Nanobody design against a bdelloid deoxynucleoside kinase domain-containing protein

A tryptophan on a helix near the N-terminus is the landmark of this site on the target, a deoxynucleoside kinase domain-containing protein from Bdelloidea. The binder is a 121-residue nanobody, numbered sequentially along its chain, not by an antibody scheme. None of these nanobodies has been made or assayed, and every structure and outcome is a prediction.

Target sequence: MLYNDPHRWGFTFQANAQMSLAKLHQQPAKAPVKVMERSIYSARYCFVENLYKNKILQPVEYEILKDCFEVLVSNDSCHLDLIVYLRTSPETCLERIKTRNRPEEHSITLDYLYQLHECHEQWLSSETRTMKTPVLIIDADQTREHVYSETNTHLINLASC

Starting nanobody: QVQLQESGGGVVGPGGSLRLACAFSGRTSSIDMVAWFRQTPGEERDFVAAINLLVEMTSYGDFVEGRFTITRDNAKNTVNLQMNFLKPEDTADYYCAAFDLYDLLGLPHYWGQGTQVTVSS

The predicted pose of the binder on its target:
């Protein structure tokens, strides 16, 4: 983080993200299927965990975020029917970040992307995950056209069940 | 694209007040949070205050000590920072930043250009 007090901002950002994501989960679907790019579970299991592993969050801040998460998800409105995991290697992610060349992303390092990748793998690929939501893993190292086609094929198959 | 423009900076004596405004325009539906940061030469940016636009939750840096209040003005599409009891150490460039909390990286999508606040000794 590029701030003088990174644990303070890390905690503040994640607390706000939990509240915003909980609110978005509560919004009624505008169509038969509601699609969210991120969920409160990704914030909790990937980003909060990564900040804690890197000692950016103090132990008390981590426990607060965990407790707040449990309260927020105890509401049925945060239930997920399916998680689509677009699995991309850290190297491919870095190249796509550089290609889109957004100024706010210039400080993102390959090491940071490896850390996030590992959190996603432990959350979504582990056989011992406590979360029982089905996970559809899509190889996203491919071209955008291939990824869109593969994703659509899987979604069509799920709809026909 | 979202565009951010700060205003309200200036020079004030110790104990004085200033009201900063961050006007945002463009595709604002992607903005979930607006925050103020400040920076003195040779240092990284300090978190000052944030407001979550979805749930209107506010947060403050420790050094604020109840002296600043962040608010949203829906009619003007602005986020304001009321700064009271200003001290010389509050002298800095003040930036607003806009965030899309779906990103989860904690990095702003947009920065304003900054507005200078000077508290004369």
């Amino acid at each position: 983080m590029l701030y003088n007090d990174p644990h303070r901002w890390g905690f503040t950002f994640q607390a706000n993200a939990q509240m915003s994501l909980a609110k978005l989960h509560q919004q009624p679907a505008k169509a038969p299927v509601k699609v969210m790019e991120r969920s409160i579970y990704s914030a909790r299991y990937c980003f909060v965990e990564n900040l804690y592993k890197n000692k950016i969050l103090q132990p008390v801040e981590y426990e607060i975020l965990k407790d707040c998460f449990e309260v927020l998800v105890s509401n049925d409105s945060c239930h997920l029917d399916l998680i689509v995991y677009l699995r991309t290697s850290p190297e491919t992610c870095l190249e796509r970040i550089k290609t889109r060349n957004r100024p706010e992303e210039h400080s993102i390092t390959l090491d940071y992307l490896y850390q996030l990748h590992e959190c996603h793998e432990q959350w979504l690929s582990s056989e011992t995950r406590t979360m029982k939501t089905p996970v559809l893993i899509i190889d996203a190292d491919q071209t955008r056209e291939h990824v869109y086609s593969e994703t659509n094929t899987h979604l069509i198959n799920l709809a026909s069940c | 694209q979202v565009q951010l423009q700060e205003s309200g900076g200036g020079v004030v004596g110790p104990g004085g007040s200033l009201r900063l405004a961050c006007a945002f325009s463009g595709r604002t539906s992607s903005i979930d949070m607006v925050a103020w940061f400040r920076q003195t030469p040779g240092e990284e940016r300090d978190f000052v205050a944030a407001i979550n636009l979805l749930v209107e939750m506010t947060s403050y840096g420790d050094f604020v000590e109840g002296r600043f209040t962040i608010t949203r003005d829906n009619a003007k599409n602005t986020v304001n920072l009321q700064m009271n009891f200003l001290k010389p150490e509050d002298t800095a460039d003040y930036y607003c930043a806009a965030f899309d909390l779906y990103d989860l990286l904690g990095l702003p999508h947009y920065w304003g250009q900054g507005t200078q606040v000077t508290v004369s000794s």

That tryptophan is target W9, and the nanobody starts with M33, F37, F47 and F99 against it. Its CDR2 lies along the same helix, from target N16 to K23, while CDR3 reaches target R38 and Y112. All replacements are in the nanobody.

Round 1 is M57F + Y102W. M57 in CDR2 rests on target N16 and M19, and Y102 in CDR3 on target L21, L24 and R38. The pair ranks level with the start, which remains the running best. F57 keeps only M19, and W102 trades L21 for E37, so the bigger rings seem to shuffle contacts without net benefit.

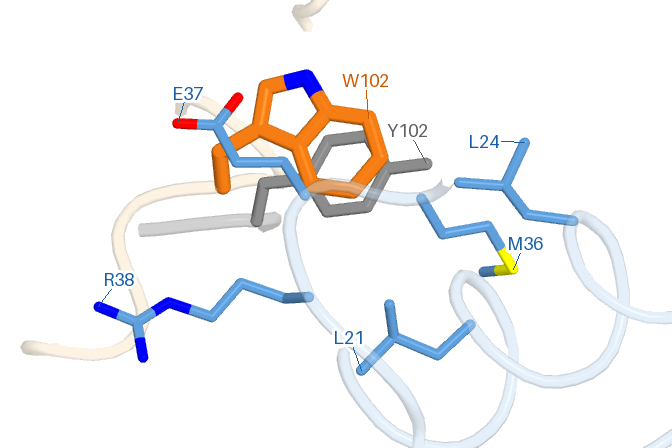
Y102W near target L21, L24, E37 and R38, with the old side chain gray, the new one orange and the target's residues blue. Dashes in these pictures mark polar contacts in a single prediction; the text goes by what most predictions agree on, which may be fewer bonds.

Round 2 tries A35Y + F99M. A35 in CDR1 only grazes target W9, while F99 in CDR3 lies against W9 and F13. The variant scores far below the start, and no reliable pose emerges. Tyrosine may crowd the tryptophan, or methionine may be a poor substitute for a flat ring.

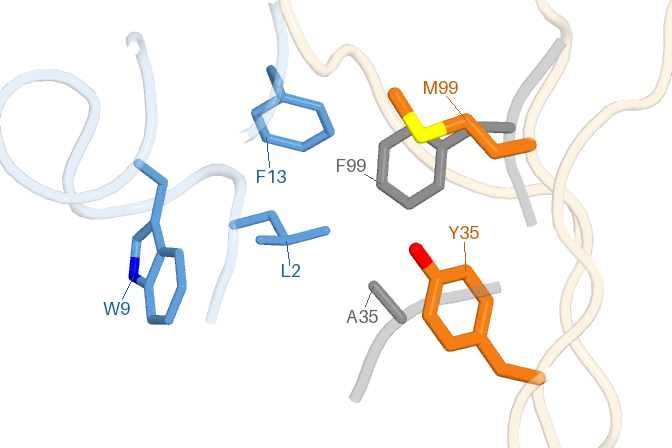
F99M and A35Y with target L2, W9 and F13.

Round 3, A35E + N52Q + F99I, alters the same positions plus N52 in CDR2, which hydrogen-bonds to target S20 and to N16, including its backbone. It ranks far lower, and its placement is uncertain. A charge beside W9, an overlong amide and the missing ring are all plausible causes.

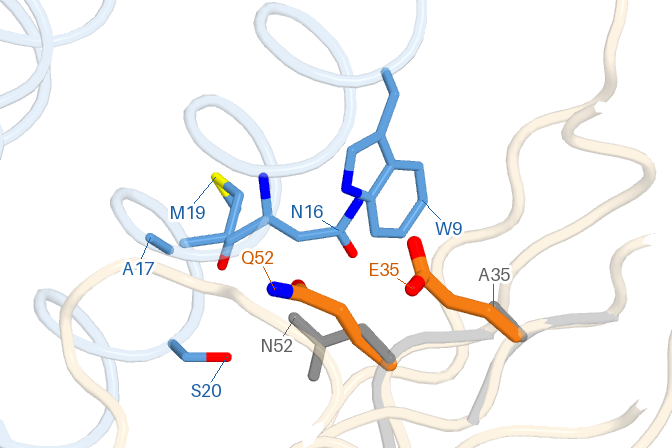
N52Q and A35E, laid onto the earlier design's pose, with target W9, N16 and S20.

Round 4 combines T58I + Y102G. T58 in CDR2 has no consistent target contact, and Y102 leans on target L21, L24 and R38. The pair scores above the start and becomes the running best. I58 also stays clear of the target, G102 only brushes R38, and nanobody L101 leaves target S20. The contacts do not explain the gain.

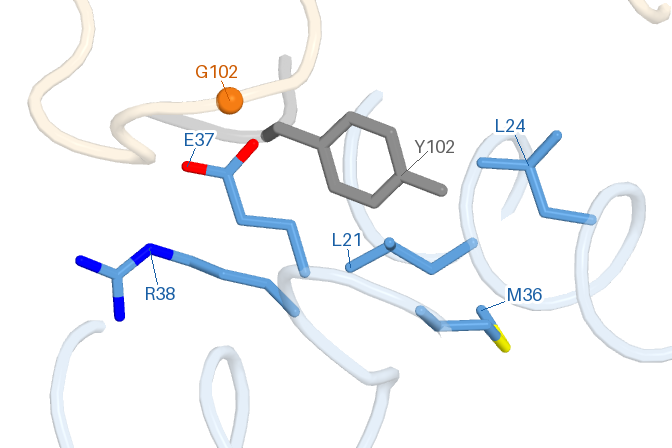
Y102G beside target L21, L24, E37 and R38.

In round 5, G102F + D103S replaces that glycine, in light contact with target R38, and a CDR3 aspartate with no steady partner. The result ranks far below the running best. F102 meets target E37 and R38, but the nanobody shifts: its M33 and A35 leave target W9, and its F37 leaves target Y3. New CDR3 contacts with target N16, A17 and A43 apparently do not compensate.

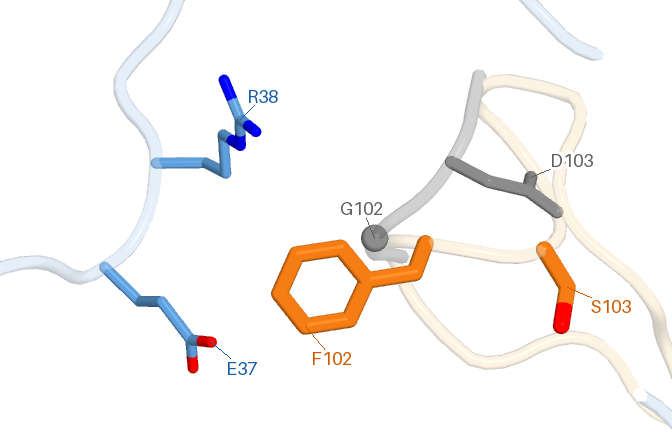
G102F and D103S near target E37 and R38, with the old binder laid onto the new pose.

Round 6 makes D103G + G106R in CDR3. D103 has no steady contact, while the backbone of G106 hydrogen-bonds to target W9. The change is computed to be unfavorable. In a shifted pose, G103 skims target R38 and F47, R106 lies on target A17 without that hydrogen bond, and nanobody M33 and A35 again leave W9. A long, charged side chain may fit poorly here.

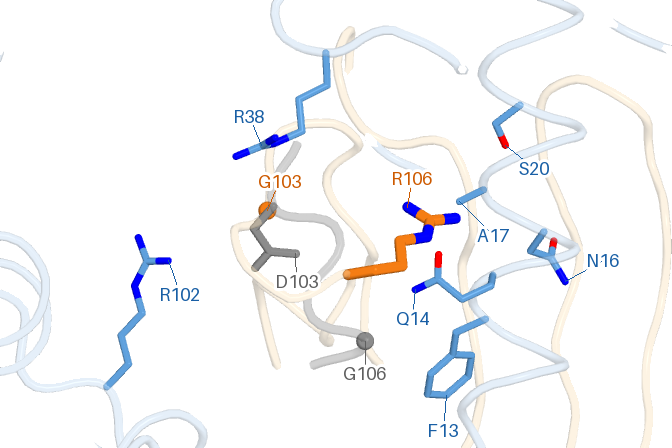
G106R and D103G with target F13, A17 and R38.

Round 7 brings D32H + G102F + G106P. D32 in CDR1 touches and hydrogen-bonds to target S20, G102 brushes R38, and G106 bonds to W9. This variant ranks higher and is carried forward as the running best. H32 keeps the S20 bond and adds target N16 and A17, F102 covers L24, E37 and R38, and P106 lightly meets Y3, L51 and Y112. As the pose shifts, nanobody M33, A35 and F37 leave target W9, while nanobody D62 gains it and nanobody F47 gains target F13.

Broader coverage of the helix and a stiffer CDR3 may both help. G102F and lost W9 contacts also feature in round 5, so neither alone decides the outcome.

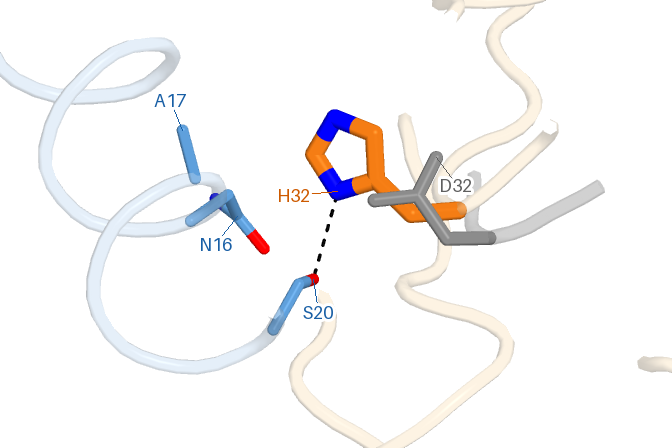
D32H beside target N16, A17 and S20.

Round 8 is L54V + F102V. L54 in CDR2 now spans target S20, K23 and L24, and F102 rests on L24, E37 and R38. The pair scores far below the running best and cannot be placed with confidence. The short valines may fail to reach the surface around L24.

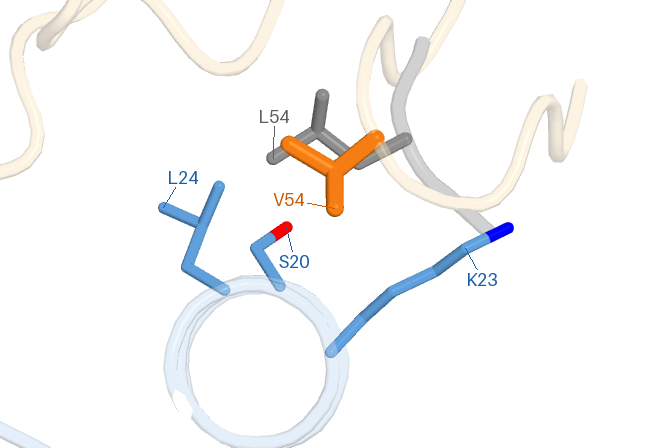
L54V with target S20, K23 and L24.

Round 9, L54H + L101K, changes the same CDR2 leucine and a CDR3 leucine lying across target A17, S20, L21 and L24. It ranks far lower. The pose moves, leaving H54 just touching K23 and K101 just touching L21 and L24. This largely nonpolar stretch of helix probably offers little to polar or charged side chains.

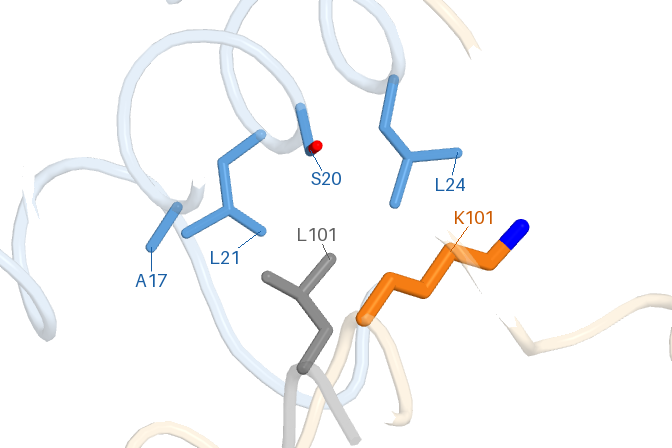
L101K with target A17, S20, L21 and L24.

For round 10, F102N + H109N replaces the ring on target L24, E37 and R38 and a CDR3 histidine on target E104. The pair is computed to be strongly unfavorable. N102 hydrogen-bonds to E37 but gives up L24 and R38, N109 hardly reaches E104, and nanobody L104 loses its backbone bond to target Y112. An exposed hydrogen bond, which competes with water, may not repay those losses.

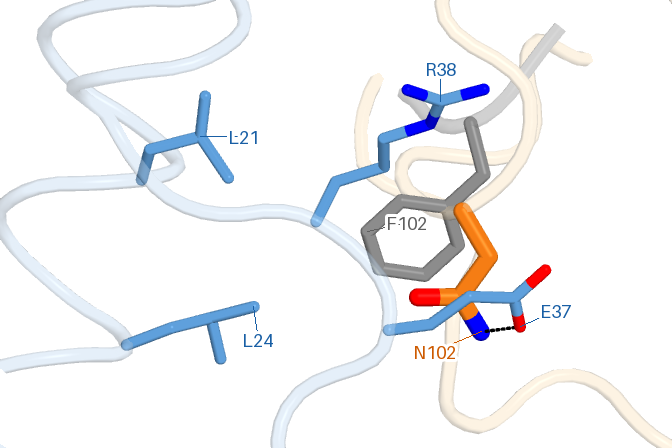
F102N near target L24, E37 and R38.

Round 11 tests H32N + F99P. H32 sits on target N16, A17 and S20, bonding to the serine, and F99 lies against target F13. The design scores far below the running best, with no dependable pose. Asparagine offers less surface than histidine, and proline both removes the aromatic ring and could distort the base of CDR3.

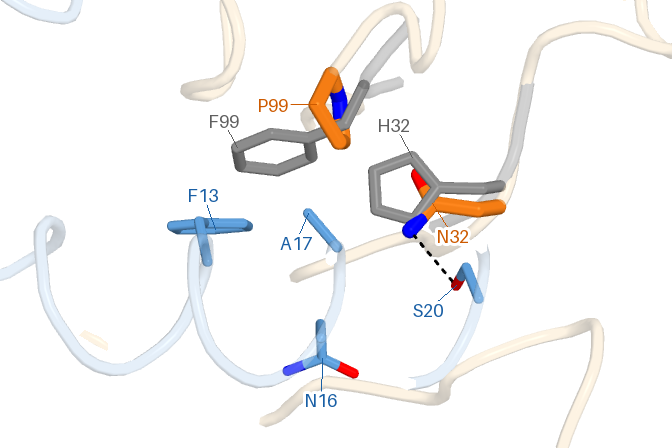
H32N and F99P with target F13, N16, A17 and S20.

Round 12 is N52G + L101F + L104F. N52 bonds to target N16 and S20, L101 covers the helix from A17 to L24, and L104 in CDR3 touches target I108 and bonds through its backbone to Y112. The set ranks far lower and yields no trustworthy complex. Glycine cannot make the amide's hydrogen bonds, and the rings may be too bulky.

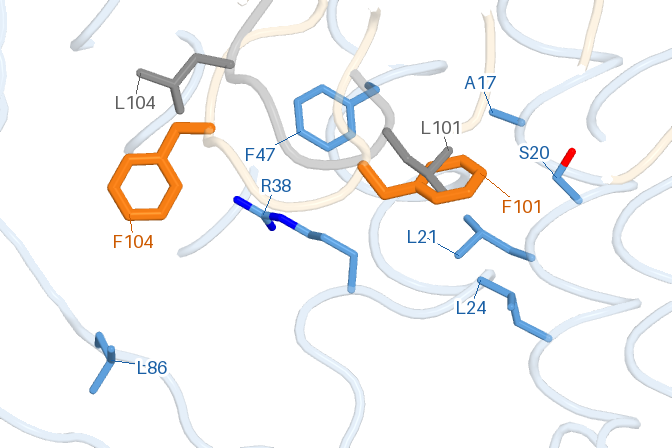
L104F and L101F with target A17, L21, R38 and F47.

Round 13 pairs L54Y + F102R, where the leucine touches target S20, K23 and L24 and the phenylalanine touches L24, E37 and R38. It scores far below the running best. Y54 keeps the leucine's partners, but R102 retains only E37, and in the shifted pose nanobody R45 loses its backbone bond to target N4. The arginine may be repelled by target R38, or the tyrosine may push the nanobody out of register.

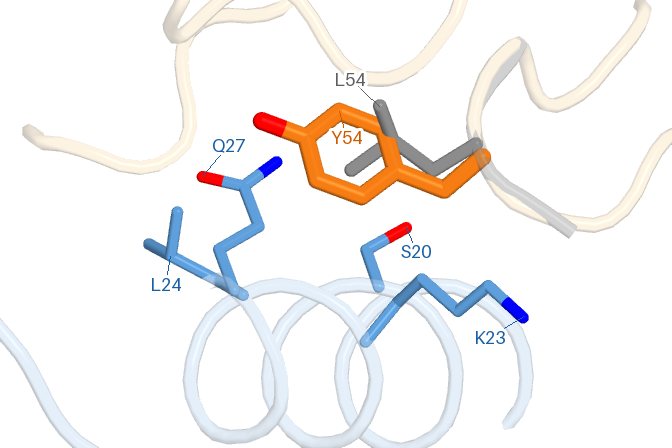
L54Y beside target S20, K23 and L24.

Round 14 makes D103G + H109S. In the current pose D103 sits close to the like charge of target E105, and H109 rests on target E104. The pair is computed to be favorable and becomes the running best. The backbones of G103 and F102 now hydrogen-bond to target R38, while S109 only grazes E104. Relieved repulsion and a more pliable backbone are likely reasons, though the serine may contribute. D103G is also part of the lower-ranking round 6, so its context appears to matter.

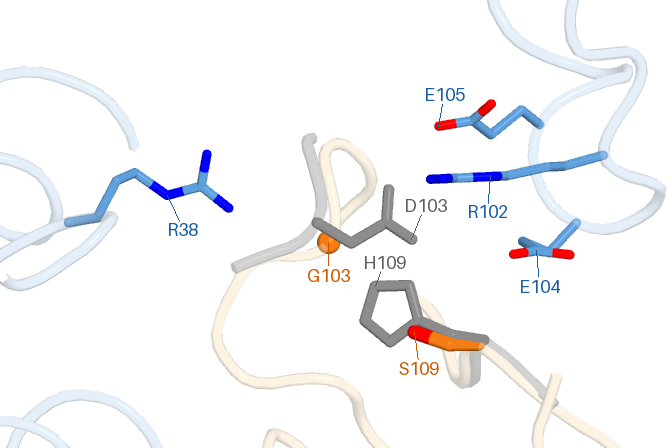
D103G and H109S with target R38, E104 and E105.

Round 15 tries N52S + L105W. N52 bonds to target N16 and S20, and L105 in CDR3 lies on target I108 and Y112. The variant ranks far lower. W105 reaches widely, to target Q14, A17, L21, R38, A43 and F47, but S52 bonds only to N16. Nanobody H32 moves its bond from S20 to N16, and CDR2 slips off target K23 at L54 and off M19 at M57. The weakened hold on the helix may outweigh the added packing.

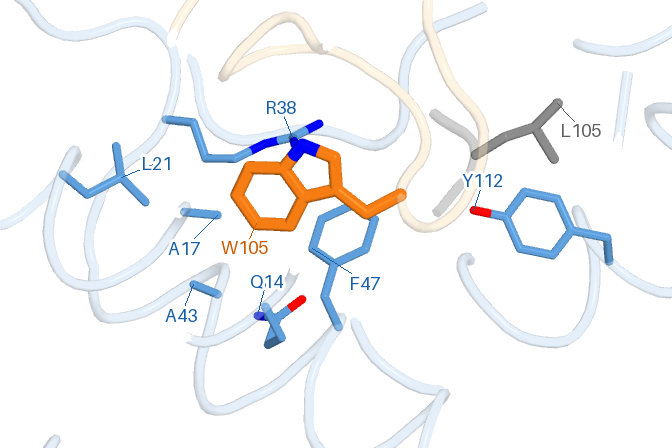
L105W among target A17, L21, R38, F47 and Y112.

The best design overall comes from round 14 and carries D32H + T58I + Y102F + D103G + G106P + H109S. It ranks far higher than the start, with a confidently predicted interface.

Final nanobody: QVQLQESGGGVVGPGGSLRLACAFSGRTSSIHMVAWFRQTPGEERDFVAAINLLVEMISYGDFVEGRFTITRDNAKNTVNLQMNFLKPEDTADYYCAAFDLFGLLPLPSYWGQGTQVTVSS

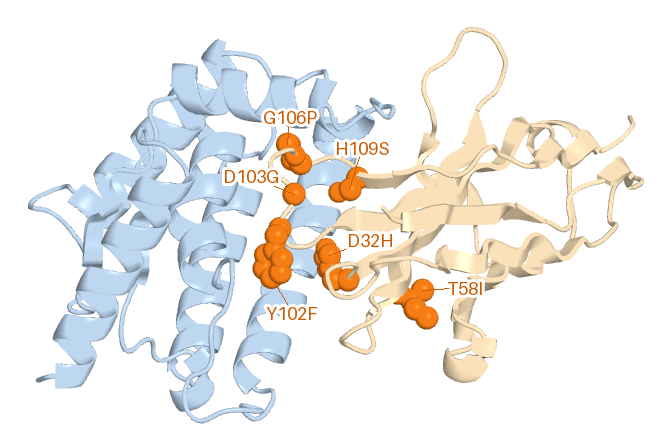
The whole final complex, with the target pale blue, the binder pale orange and side chains that differ from the start as orange spheres.

No replacement is tested alone, so this target's preferences are inferred from combinations. The predictions favor aromatic cover for target W9 and F13, supplied by nanobody F37, F47 and F99. The framework also holds target N4 through R45 and D46, and target R8 through a salt bridge from D62. Along the helix, they favor nanobody H32 and N52 hydrogen-bonding around target N16 and S20, flanked by leucines at 54 and 101.

In CDR3, the favored arrangement has F102 and G103 offering their backbones to target R38, with nonpolar L104, L105 and P106 against the patch formed by target I108, Y112 and L51. Nanobody position 102 depends on its surroundings, since both glycine and phenylalanine appear in improved designs. The predictions argue against an acid near target E105, and against combinations that enlarge nanobody A35, replace its N52, L54, F99 or L101, or put asparagine, arginine or valine at 102. Extra packing in CDR3 is not expected to help if the hold on the helix loosens.